Mutations in an antibody against a DUF4258 domain-containing protein

The target is a DUF4258 domain-containing protein from Methylopumilus.

Target sequence: MEVLISHHAKVRMQQRAISEDMLESLLDFGQIRFNGQGTQILTFPKRVMKSLKKELNHKVFMKIERHLNLYAVMSSDGELITTGYRTKRLKGH

Starting antibody, heavy chain (HC) then light chain (LC), each numbered sequentially: VH: EVQLQQSGTVLARPGTSVKMSCKASGYNFGIRDIHWVKQRPGQGLEWIGSILPQSGETNYKQKFKGKAKLTAVTSASTAYMEVNSLTNEDSAVYYCTRGRLSKGLYYWGQGTLVTVSA VL: DIQMTQTTSSLSASLGDRVTIGCRASQDIGKYLNWYQQKPDGAVRLLIYYASNLNSGVPSRFSGSGSGTHFSLTISNLEQEDIGTYFCHQRYNDVQTFGSGTKLEIK

This is the structural model for those sequences.
Amino acid sequence: MEVLISHHAKVRMQQRAISEDMLESLLDFGQIRFNGQGTQILTFPKRVMKSLKKELNHKVFMKIERHLNLYAVMSSDGELITTGYRTKRLKGH
Amino acid sequence: EVQLQQSGTVLARPGTSVKMSCKASGYNFGIRDIHWVKQRPGQGLEWIGSILPQSGETNYKQKFKGKAKLTAVTSASTAYMEVNSLTNEDSAVYYCTRGRLSKGLYYWGQGTLVTVSA
Amino acid sequence: DIQMTQTTSSLSASLGDRVTIGCRASQDIGKYLNWYQQKPDGAVRLLIYYASNLNSGVPSRFSGSGSGTHFSLTISNLEQEDIGTYFCHQRYNDVQTFGSGTKLEIK
């Protein structure tokens, strides 16, 4: 089953102009943090960005770098609950 | 880049089982579904089922329930499919594939040829 | 399971022709319908997603239309490289299904 996108997440993507390509990059390359409530938070922390700079094609990396504050919240069942941009990076990233 | 590398050709006897692998690289393996597709010689594509590697949750087309078993080992970034009680009808190329958001099945492995003969 | 029907199993056409391949779903699937091309060597690629969206890198002579239960893929200005088998595929629910395929040959 492919990643499911909830209605709420679709609305947030449109309202915040989040492209599917950028969300796809976050899902594939982002760091996953689990919370104790059955959800997962994906982000691009500095350590991940350093690693991706070495591993990815330059054009792909530059596109991701424009969206460092992008986050996504996923259920344990693989549903995308919401996505957006945060004003501050999450602590521990 | 996303890559799916499948195990090699299998020659098998009727009544035995085969377990094939799909090794993934270039993405967060645990959170992306892996789908399996069958194609008999000269015939069309037939969806078998899918697995979410981190949870082990599976979905199967009804005809493959009990016939195919999907598993995954997240630490090895590898999905597996076992086909049991082999008959000539199981002779096929088996693909693993992974989707992209809104686009559906997008990345395809190279296929594993299984030939069942007495 | 949702049945996907492609009544035309093979189709022969000339270079430069416009061809249309149909696909029918056994229930309303909205626009959750993809088209795939399988080349003679076995390689599979996505052509059209969400019934009508052209995938990146696919020539604009390919187009898709339809919703609900009736869908079509149109290839305008047919080229030699378009030889292959075309499959519709529904992704409306957790159990996915393909059409039986339509083989396209150039006469």

The structures and the binding effects described here are all computed from models, and none has been measured.

1. What happens to the starting design, the first baseline, when leucine in place of HC Tyr27 is combined with arginine in place of HC Ile31, both in CDR-H1? Prediction: the pair is strongly damaging, and the baseline stays as it is. Before the change, Tyr27 rests against target Asp28, while Ile31 sits against target Leu27 and Ile32. The model finds no reliable placement for the double mutant, so its new contacts cannot be read. A charged arginine probably suits the greasy surface under position 31 poorly, but the round does not separate the two mutations.

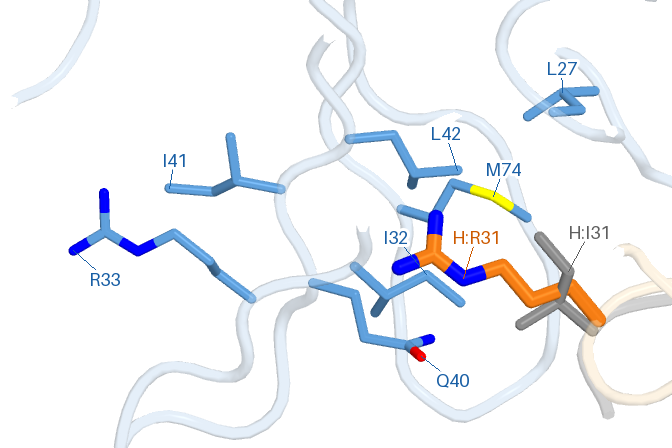
Close-up of arginine (orange) in place of HC Ile31 (gray), laid onto the earlier design's pose, with target residues (blue) including Leu27, Ile32 and Leu42. The close-ups each come from a single predicted structure, whose polar contacts are dashed; the text counts only contacts that most of the models share.

2. What does glutamine in place of HC Asp33, also in CDR-H1, do? Prediction: it gives a better predicted binder, which becomes the new baseline. The original Asp33 side chain hydrogen-bonds to the backbone of target Met1 and Glu2. Gln33 makes only slight contact with them, and LC Arg91 loses its salt bridge with Glu2, yet HC His35 gains a hydrogen bond to Glu2. One plausible reason for the gain is that a negative charge no longer sits beside the acidic Glu2.

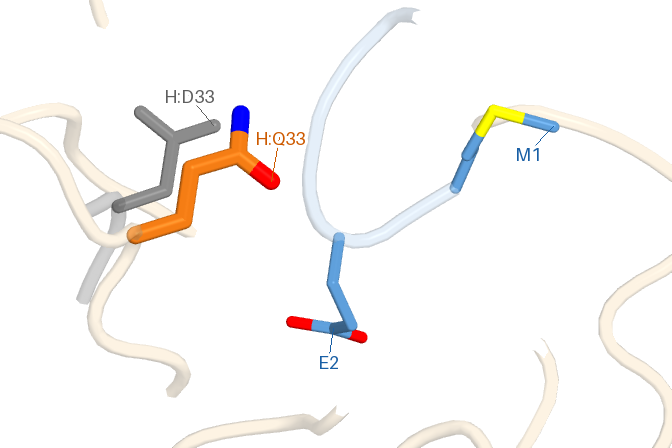
Close-up of glutamine in place of HC Asp33, with target Met1 and Glu2.

3. With Gln33 now in the baseline, how does methionine in place of HC Ile31 fare? Prediction: it is tolerated, with essentially no change, so the baseline is kept. Ile31 lies against target Leu27 and Ile32. Met31 keeps Ile32 but trades Leu27 for Leu42 and Met74, and HC His35 loses its packing against Glu2. Swapping one hydrophobic side chain for another probably preserves the character of this contact.

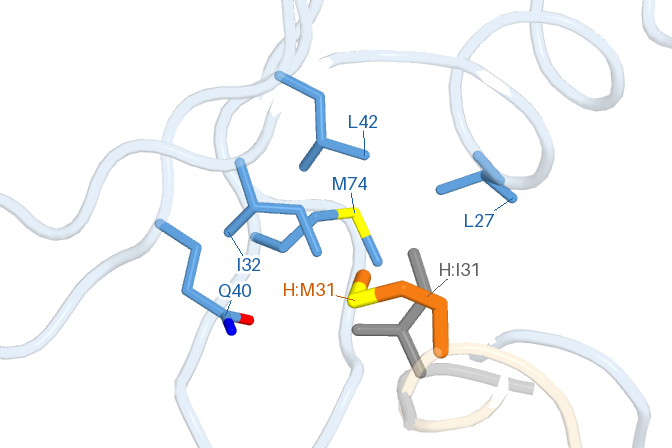
Close-up of methionine in place of HC Ile31, with target residues including Ile32, Leu42 and Met74.

4. Can threonine stand in for HC Gln54, in CDR-H2? Prediction: it is a poorer predicted binder, and the baseline is unchanged. The Gln54 side chain hydrogen-bonds to the backbone of target Ser76, whereas Thr54 has no lasting contact with the target. HC His35 also loses its hydrogen bond and packing to Glu2, and HC Leu101 loses touch with Glu20. Threonine is shorter than glutamine, which may leave it unable to reach Ser76.

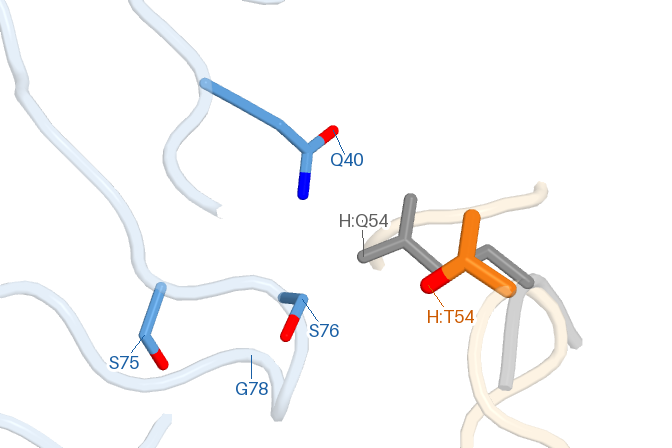
Close-up of threonine in place of HC Gln54, with target residues including Gln40 and Ser76.

5. What follows from valine in place of HC Leu101, in CDR-H3? Prediction: the mutation destabilizes the complex, so it is not carried forward. Leu101 nestles among target Val3, Glu20, Leu23, Glu24 and Leu27, and its backbone hydrogen-bonds to Glu24. Val101 keeps all of this except the contact with Leu27. Elsewhere, the Gln33 backbone gains a hydrogen bond to Glu2, while His35 loses its packing there. Valine is hydrophobic too, but its smaller side chain probably fills the site less well.

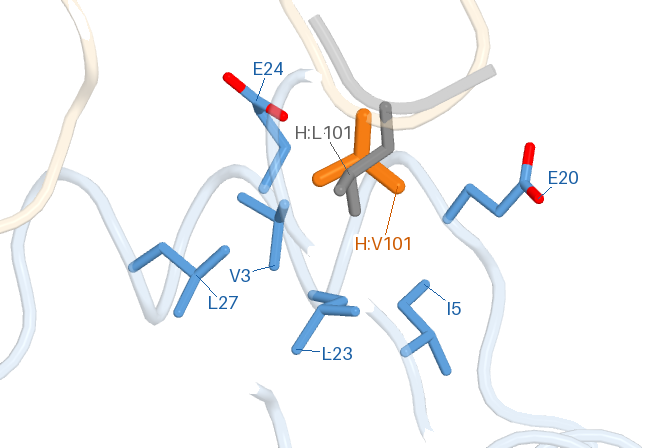
Close-up of valine in place of HC Leu101, with target residues including Val3, Leu23 and Leu27.

6. Does serine in place of HC Gly104, near the end of CDR-H3, alter the picture? Prediction: it is tolerated, with about the same result as the baseline, which stays in place. Glycine has only a marginal contact with target Glu2, and serine has the same. A small polar side chain at the edge of the interface has little to gain or lose, which probably accounts for the flat outcome.

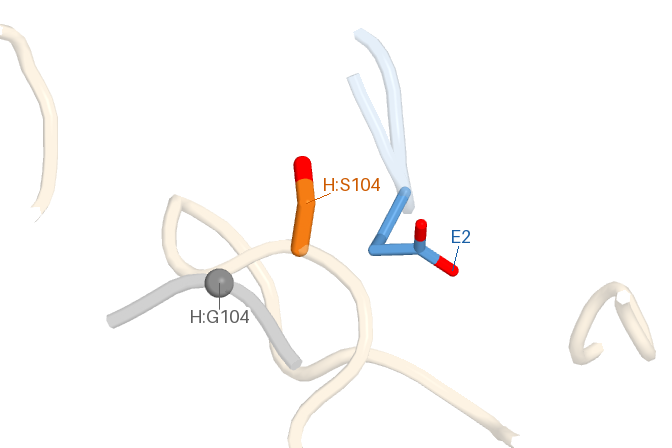
Close-up of serine in place of HC Gly104, with target Glu2.

7. How does lysine in place of HC Leu101 compare with the leucine of the baseline? Prediction: it is damaging, and leucine is retained. Lys101 gains a salt bridge with target Asp21 and a backbone-to-backbone hydrogen bond with Glu2, and it keeps the backbone bond to Glu24. It gives up the contacts with Val3, Leu23 and Leu27, and His35 again loses its packing against Glu2. The new charge pairing apparently does not repay the lost hydrophobic contact.

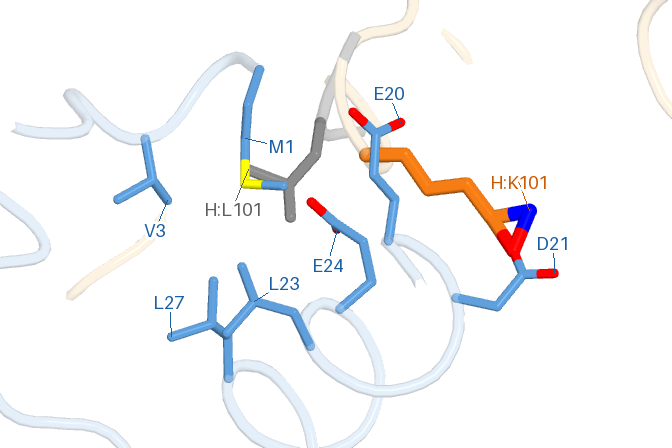
Close-up of lysine in place of HC Leu101, with target residues including Asp21, Leu23 and Leu27.

8. What if isoleucine takes the place of HC Arg98, in CDR-H3? Prediction: the result is a poorer predicted binder, so the baseline keeps its arginine. Arg98 forms salt bridges with target Glu24 and Asp28, and Ile98 has no steady contact to replace them. The Gln33 side chain gains hydrogen bonds to the backbone of Met1 and Glu2, while His35 loses its contacts with Glu2. The likeliest reason is simple: an uncharged side chain cannot pair with two acidic residues.

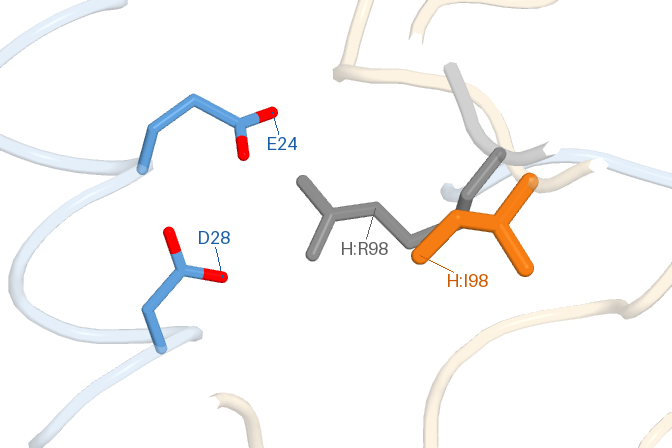
Close-up of isoleucine in place of HC Arg98, with target Glu24 and Asp28.

9. Could asparagine replace HC Leu101? Prediction: it destabilizes the complex, and the baseline does not move. Asn101 hydrogen-bonds to target Asp21, forms a backbone-to-backbone bond with Glu2 and retains the backbone bond to Glu24. It still touches Glu20 and Glu24, but no longer Val3, Leu23 or Leu27. As with lysine, added polar contacts accompany a worse result, which suggests that the hydrophobic contact matters more here.

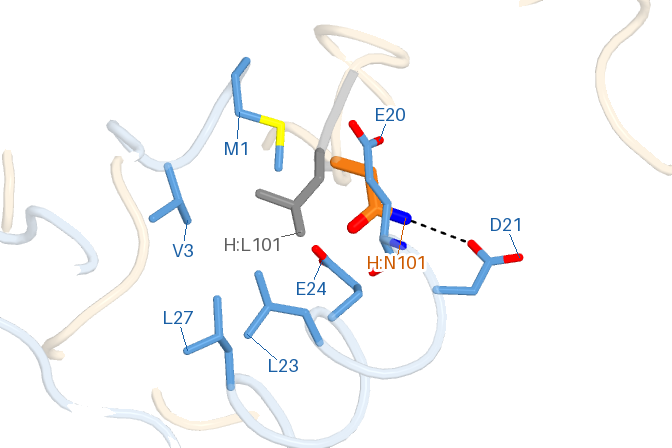
Close-up of asparagine in place of HC Leu101, with target residues including Val3, Asp21 and Leu23.

10. Is there any effect from threonine in place of HC Ser55, in CDR-H2? Prediction: the mutation is tolerated, with no real difference from the baseline, which is kept. Ser55 only grazes target Ser76, and Thr55 just grazes Ser76 and Asp77. The two side chains are similar in polarity and differ by little in size, so a small effect is unsurprising.

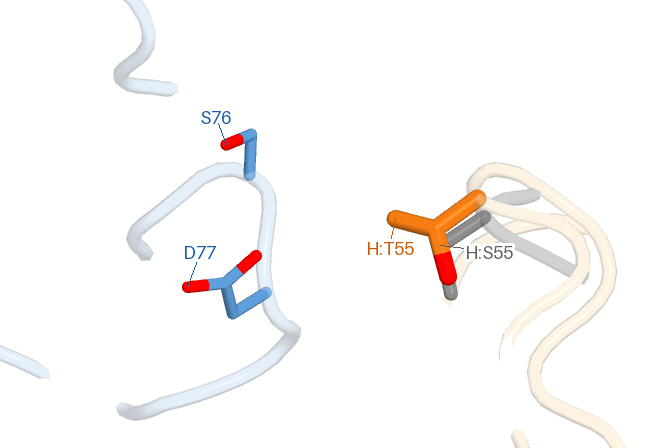
Close-up of threonine in place of HC Ser55, with target Ser76 and Asp77.

11. What does glutamate in place of HC Arg98 do? Prediction: it is severely damaging, far below the baseline, and arginine remains. The salt bridges of Arg98 with target Glu24 and Asp28 are the contacts at stake. With glutamate, the model gives no trustworthy pose, so no new contacts can be described. Like charges would be expected to repel here, which may be why the predicted loss is larger than with neutral isoleucine.

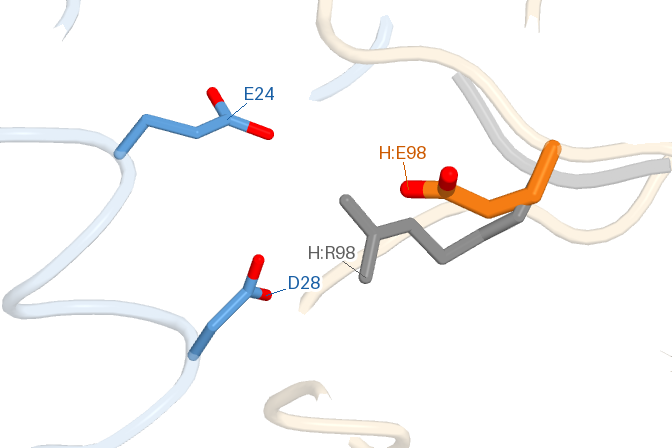
Close-up of glutamate in place of HC Arg98, laid onto the earlier design's pose, with target Glu24 and Asp28.

12. How does the complex respond to leucine in place of HC Asn28, in CDR-H1? Prediction: it is strongly destabilized, and the baseline stands. The Asn28 side chain hydrogen-bonds to the backbone of target Leu27, Asp28 and Gly30. Leu28 loses all three bonds, though it keeps the backbone-to-backbone bond with Asp28 and the packing on Asp28 and Ile32. HC Arg32 and Gln33 pick up some packing, while Gln54 loses its bond to Ser76. Leucine's side chain cannot hydrogen-bond, which probably explains much of the loss.

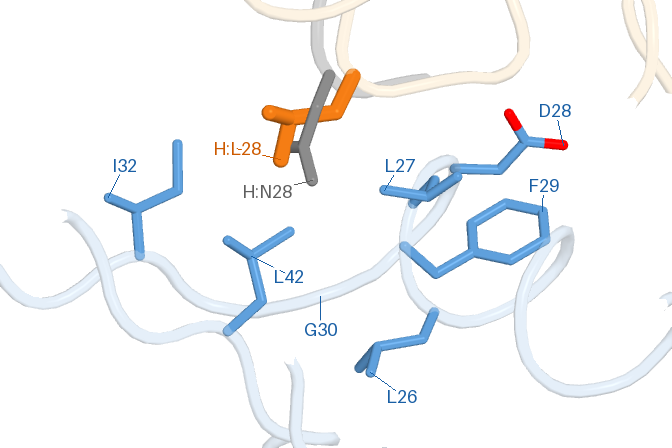
Close-up of leucine in place of HC Asn28, with target residues including Leu27, Asp28 and Gly30.

13. And proline in place of HC Gln54? Prediction: it is a far poorer predicted binder, so glutamine stays in the baseline. Pro54 loses the side-chain hydrogen bond to the backbone of target Ser76 and finds no steady contact of its own, and His35 loses its packing against Glu2. Proline's side chain cannot hydrogen-bond, but threonine loses the same bond at a smaller predicted cost. The contacts do not explain that difference.

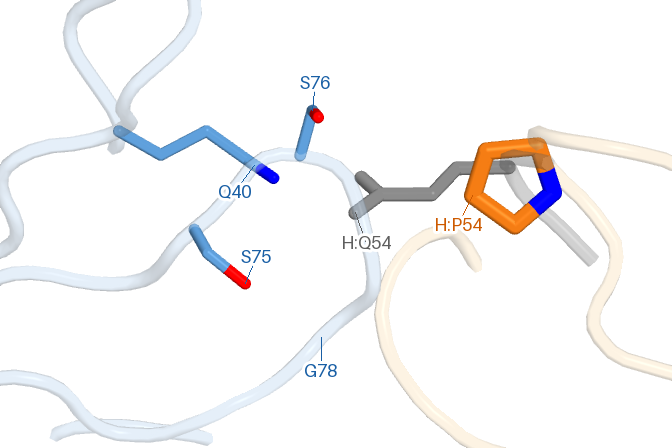
Close-up of proline in place of HC Gln54, with target residues including Gln40 and Ser76.

14. What does methionine in place of HC Ile31 do when joined by alanine in place of HC Gly99, in CDR-H3? Prediction: the pair is advantageous, and both mutations enter the new baseline beside Gln33. Met31 again lies against target Ile32, Leu42 and Met74. Ala99 packs against Glu2, where glycine made only light contact, and Arg32, Gln33 and Leu101 gain packing nearby. Methionine alone is roughly neutral in round 3, so the alanine or the combination may be responsible, but alanine is never tested alone.

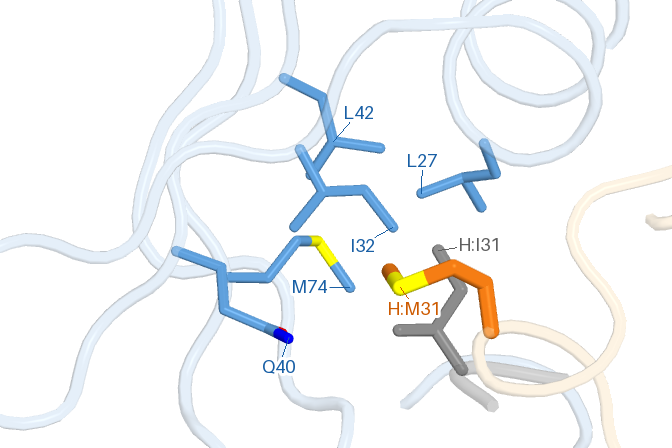
Close-up of methionine in place of HC Ile31, with target residues including Ile32, Leu42 and Met74.

15. What is the effect of threonine in place of HC Ser55 together with phenylalanine in place of HC Leu101? Prediction: this pair is severely damaging, and the baseline is left alone. Thr55 now packs against target Asp77. Phe101 touches Val3, Glu20, Leu23, Glu24 and Leu27 and keeps the backbone bond to Glu24, so the contacts do not explain the loss. Threonine is tolerated alone in round 10, which points toward the bulkier aromatic ring as a poor fit, though this round cannot prove it.

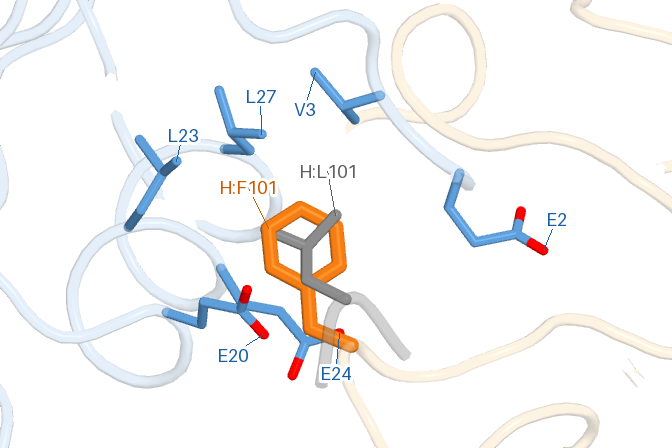
Close-up of phenylalanine in place of HC Leu101, with target residues including Val3, Leu23 and Leu27.

16. What changes with lysine in place of HC Glu57, in CDR-H2? Prediction: it stabilizes the complex and joins the baseline. Glu57 sits close to target Asp77, which carries the same negative charge. Lys57 makes no steady contact, while the Gln33 side chain gains a hydrogen bond to the backbone of Glu2. Removing a like-charge clash is the probable benefit, since lysine forms no salt bridge in the model.

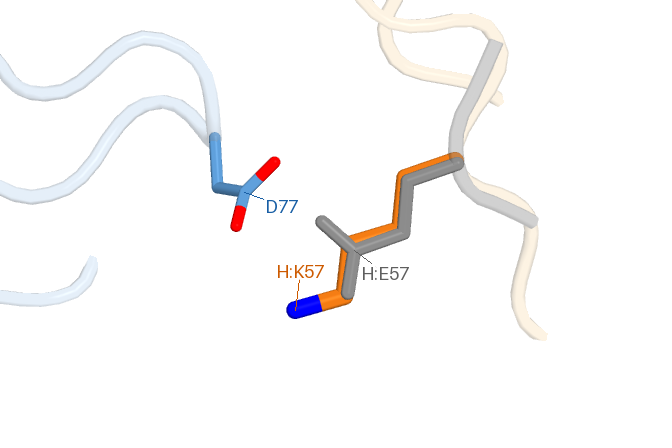
Close-up of lysine in place of HC Glu57, with target Asp77.

The last baseline is the best design overall. It carries Met31, Gln33, Lys57 and Ala99 in the heavy chain, and is predicted to bind far better than the starting antibody.

Final antibody sequence: VH: EVQLQQSGTVLARPGTSVKMSCKASGYNFGMRQIHWVKQRPGQGLEWIGSILPQSGKTNYKQKFKGKAKLTAVTSASTAYMEVNSLTNEDSAVYYCTRARLSKGLYYWGQGTLVTVSA VL: DIQMTQTTSSLSASLGDRVTIGCRASQDIGKYLNWYQQKPDGAVRLLIYYASNLNSGVPSRFSGSGSGTHFSLTISNLEQEDIGTYFCHQRYNDVQTFGSGTKLEIK

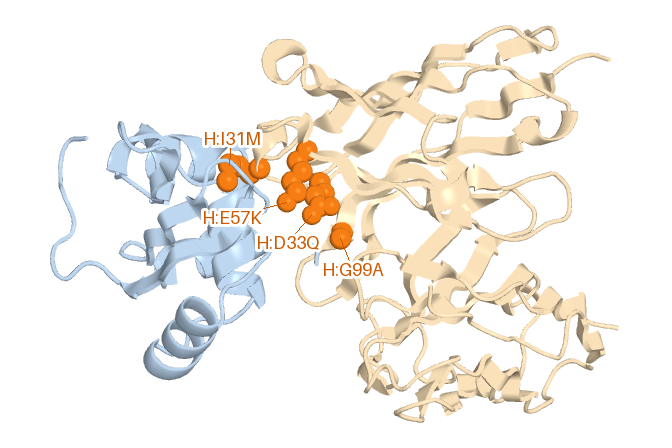
The whole final complex, with the target in pale blue, the binder in pale orange and the side chains that differ from the start as orange spheres.

What does this target want from a binder? The predictions favor a heavy chain that matches an acidic helix with a hydrophobic strip beside it. Position 98 calls for a positive charge facing target Glu24 and Asp28: neutral isoleucine is worse and glutamate much worse. HC Arg32 and Arg100 also pair with acidic residues there, though neither is tested. Position 101 favors leucine, set against target Val3 and Leu23. Valine, lysine and asparagine all do worse, and phenylalanine does too, in a pair with threonine at 55.

Position 28 favors asparagine, whose side chain can bond to the target's backbone, and leucine there is costly. Position 54 favors glutamine over threonine and especially proline. Position 31 accepts isoleucine or methionine; arginine appears only in a failed pair, so the case against charge there is suggestive. Near target Glu2 and Asp77, the predictions favor avoiding negative charge: glutamine improves on aspartate at 33, and lysine on glutamate at 57. Alanine at 99 looks useful, but only alongside Met31. Positions 55 and 104 tolerate the small changes tried alone, so they offer little leverage.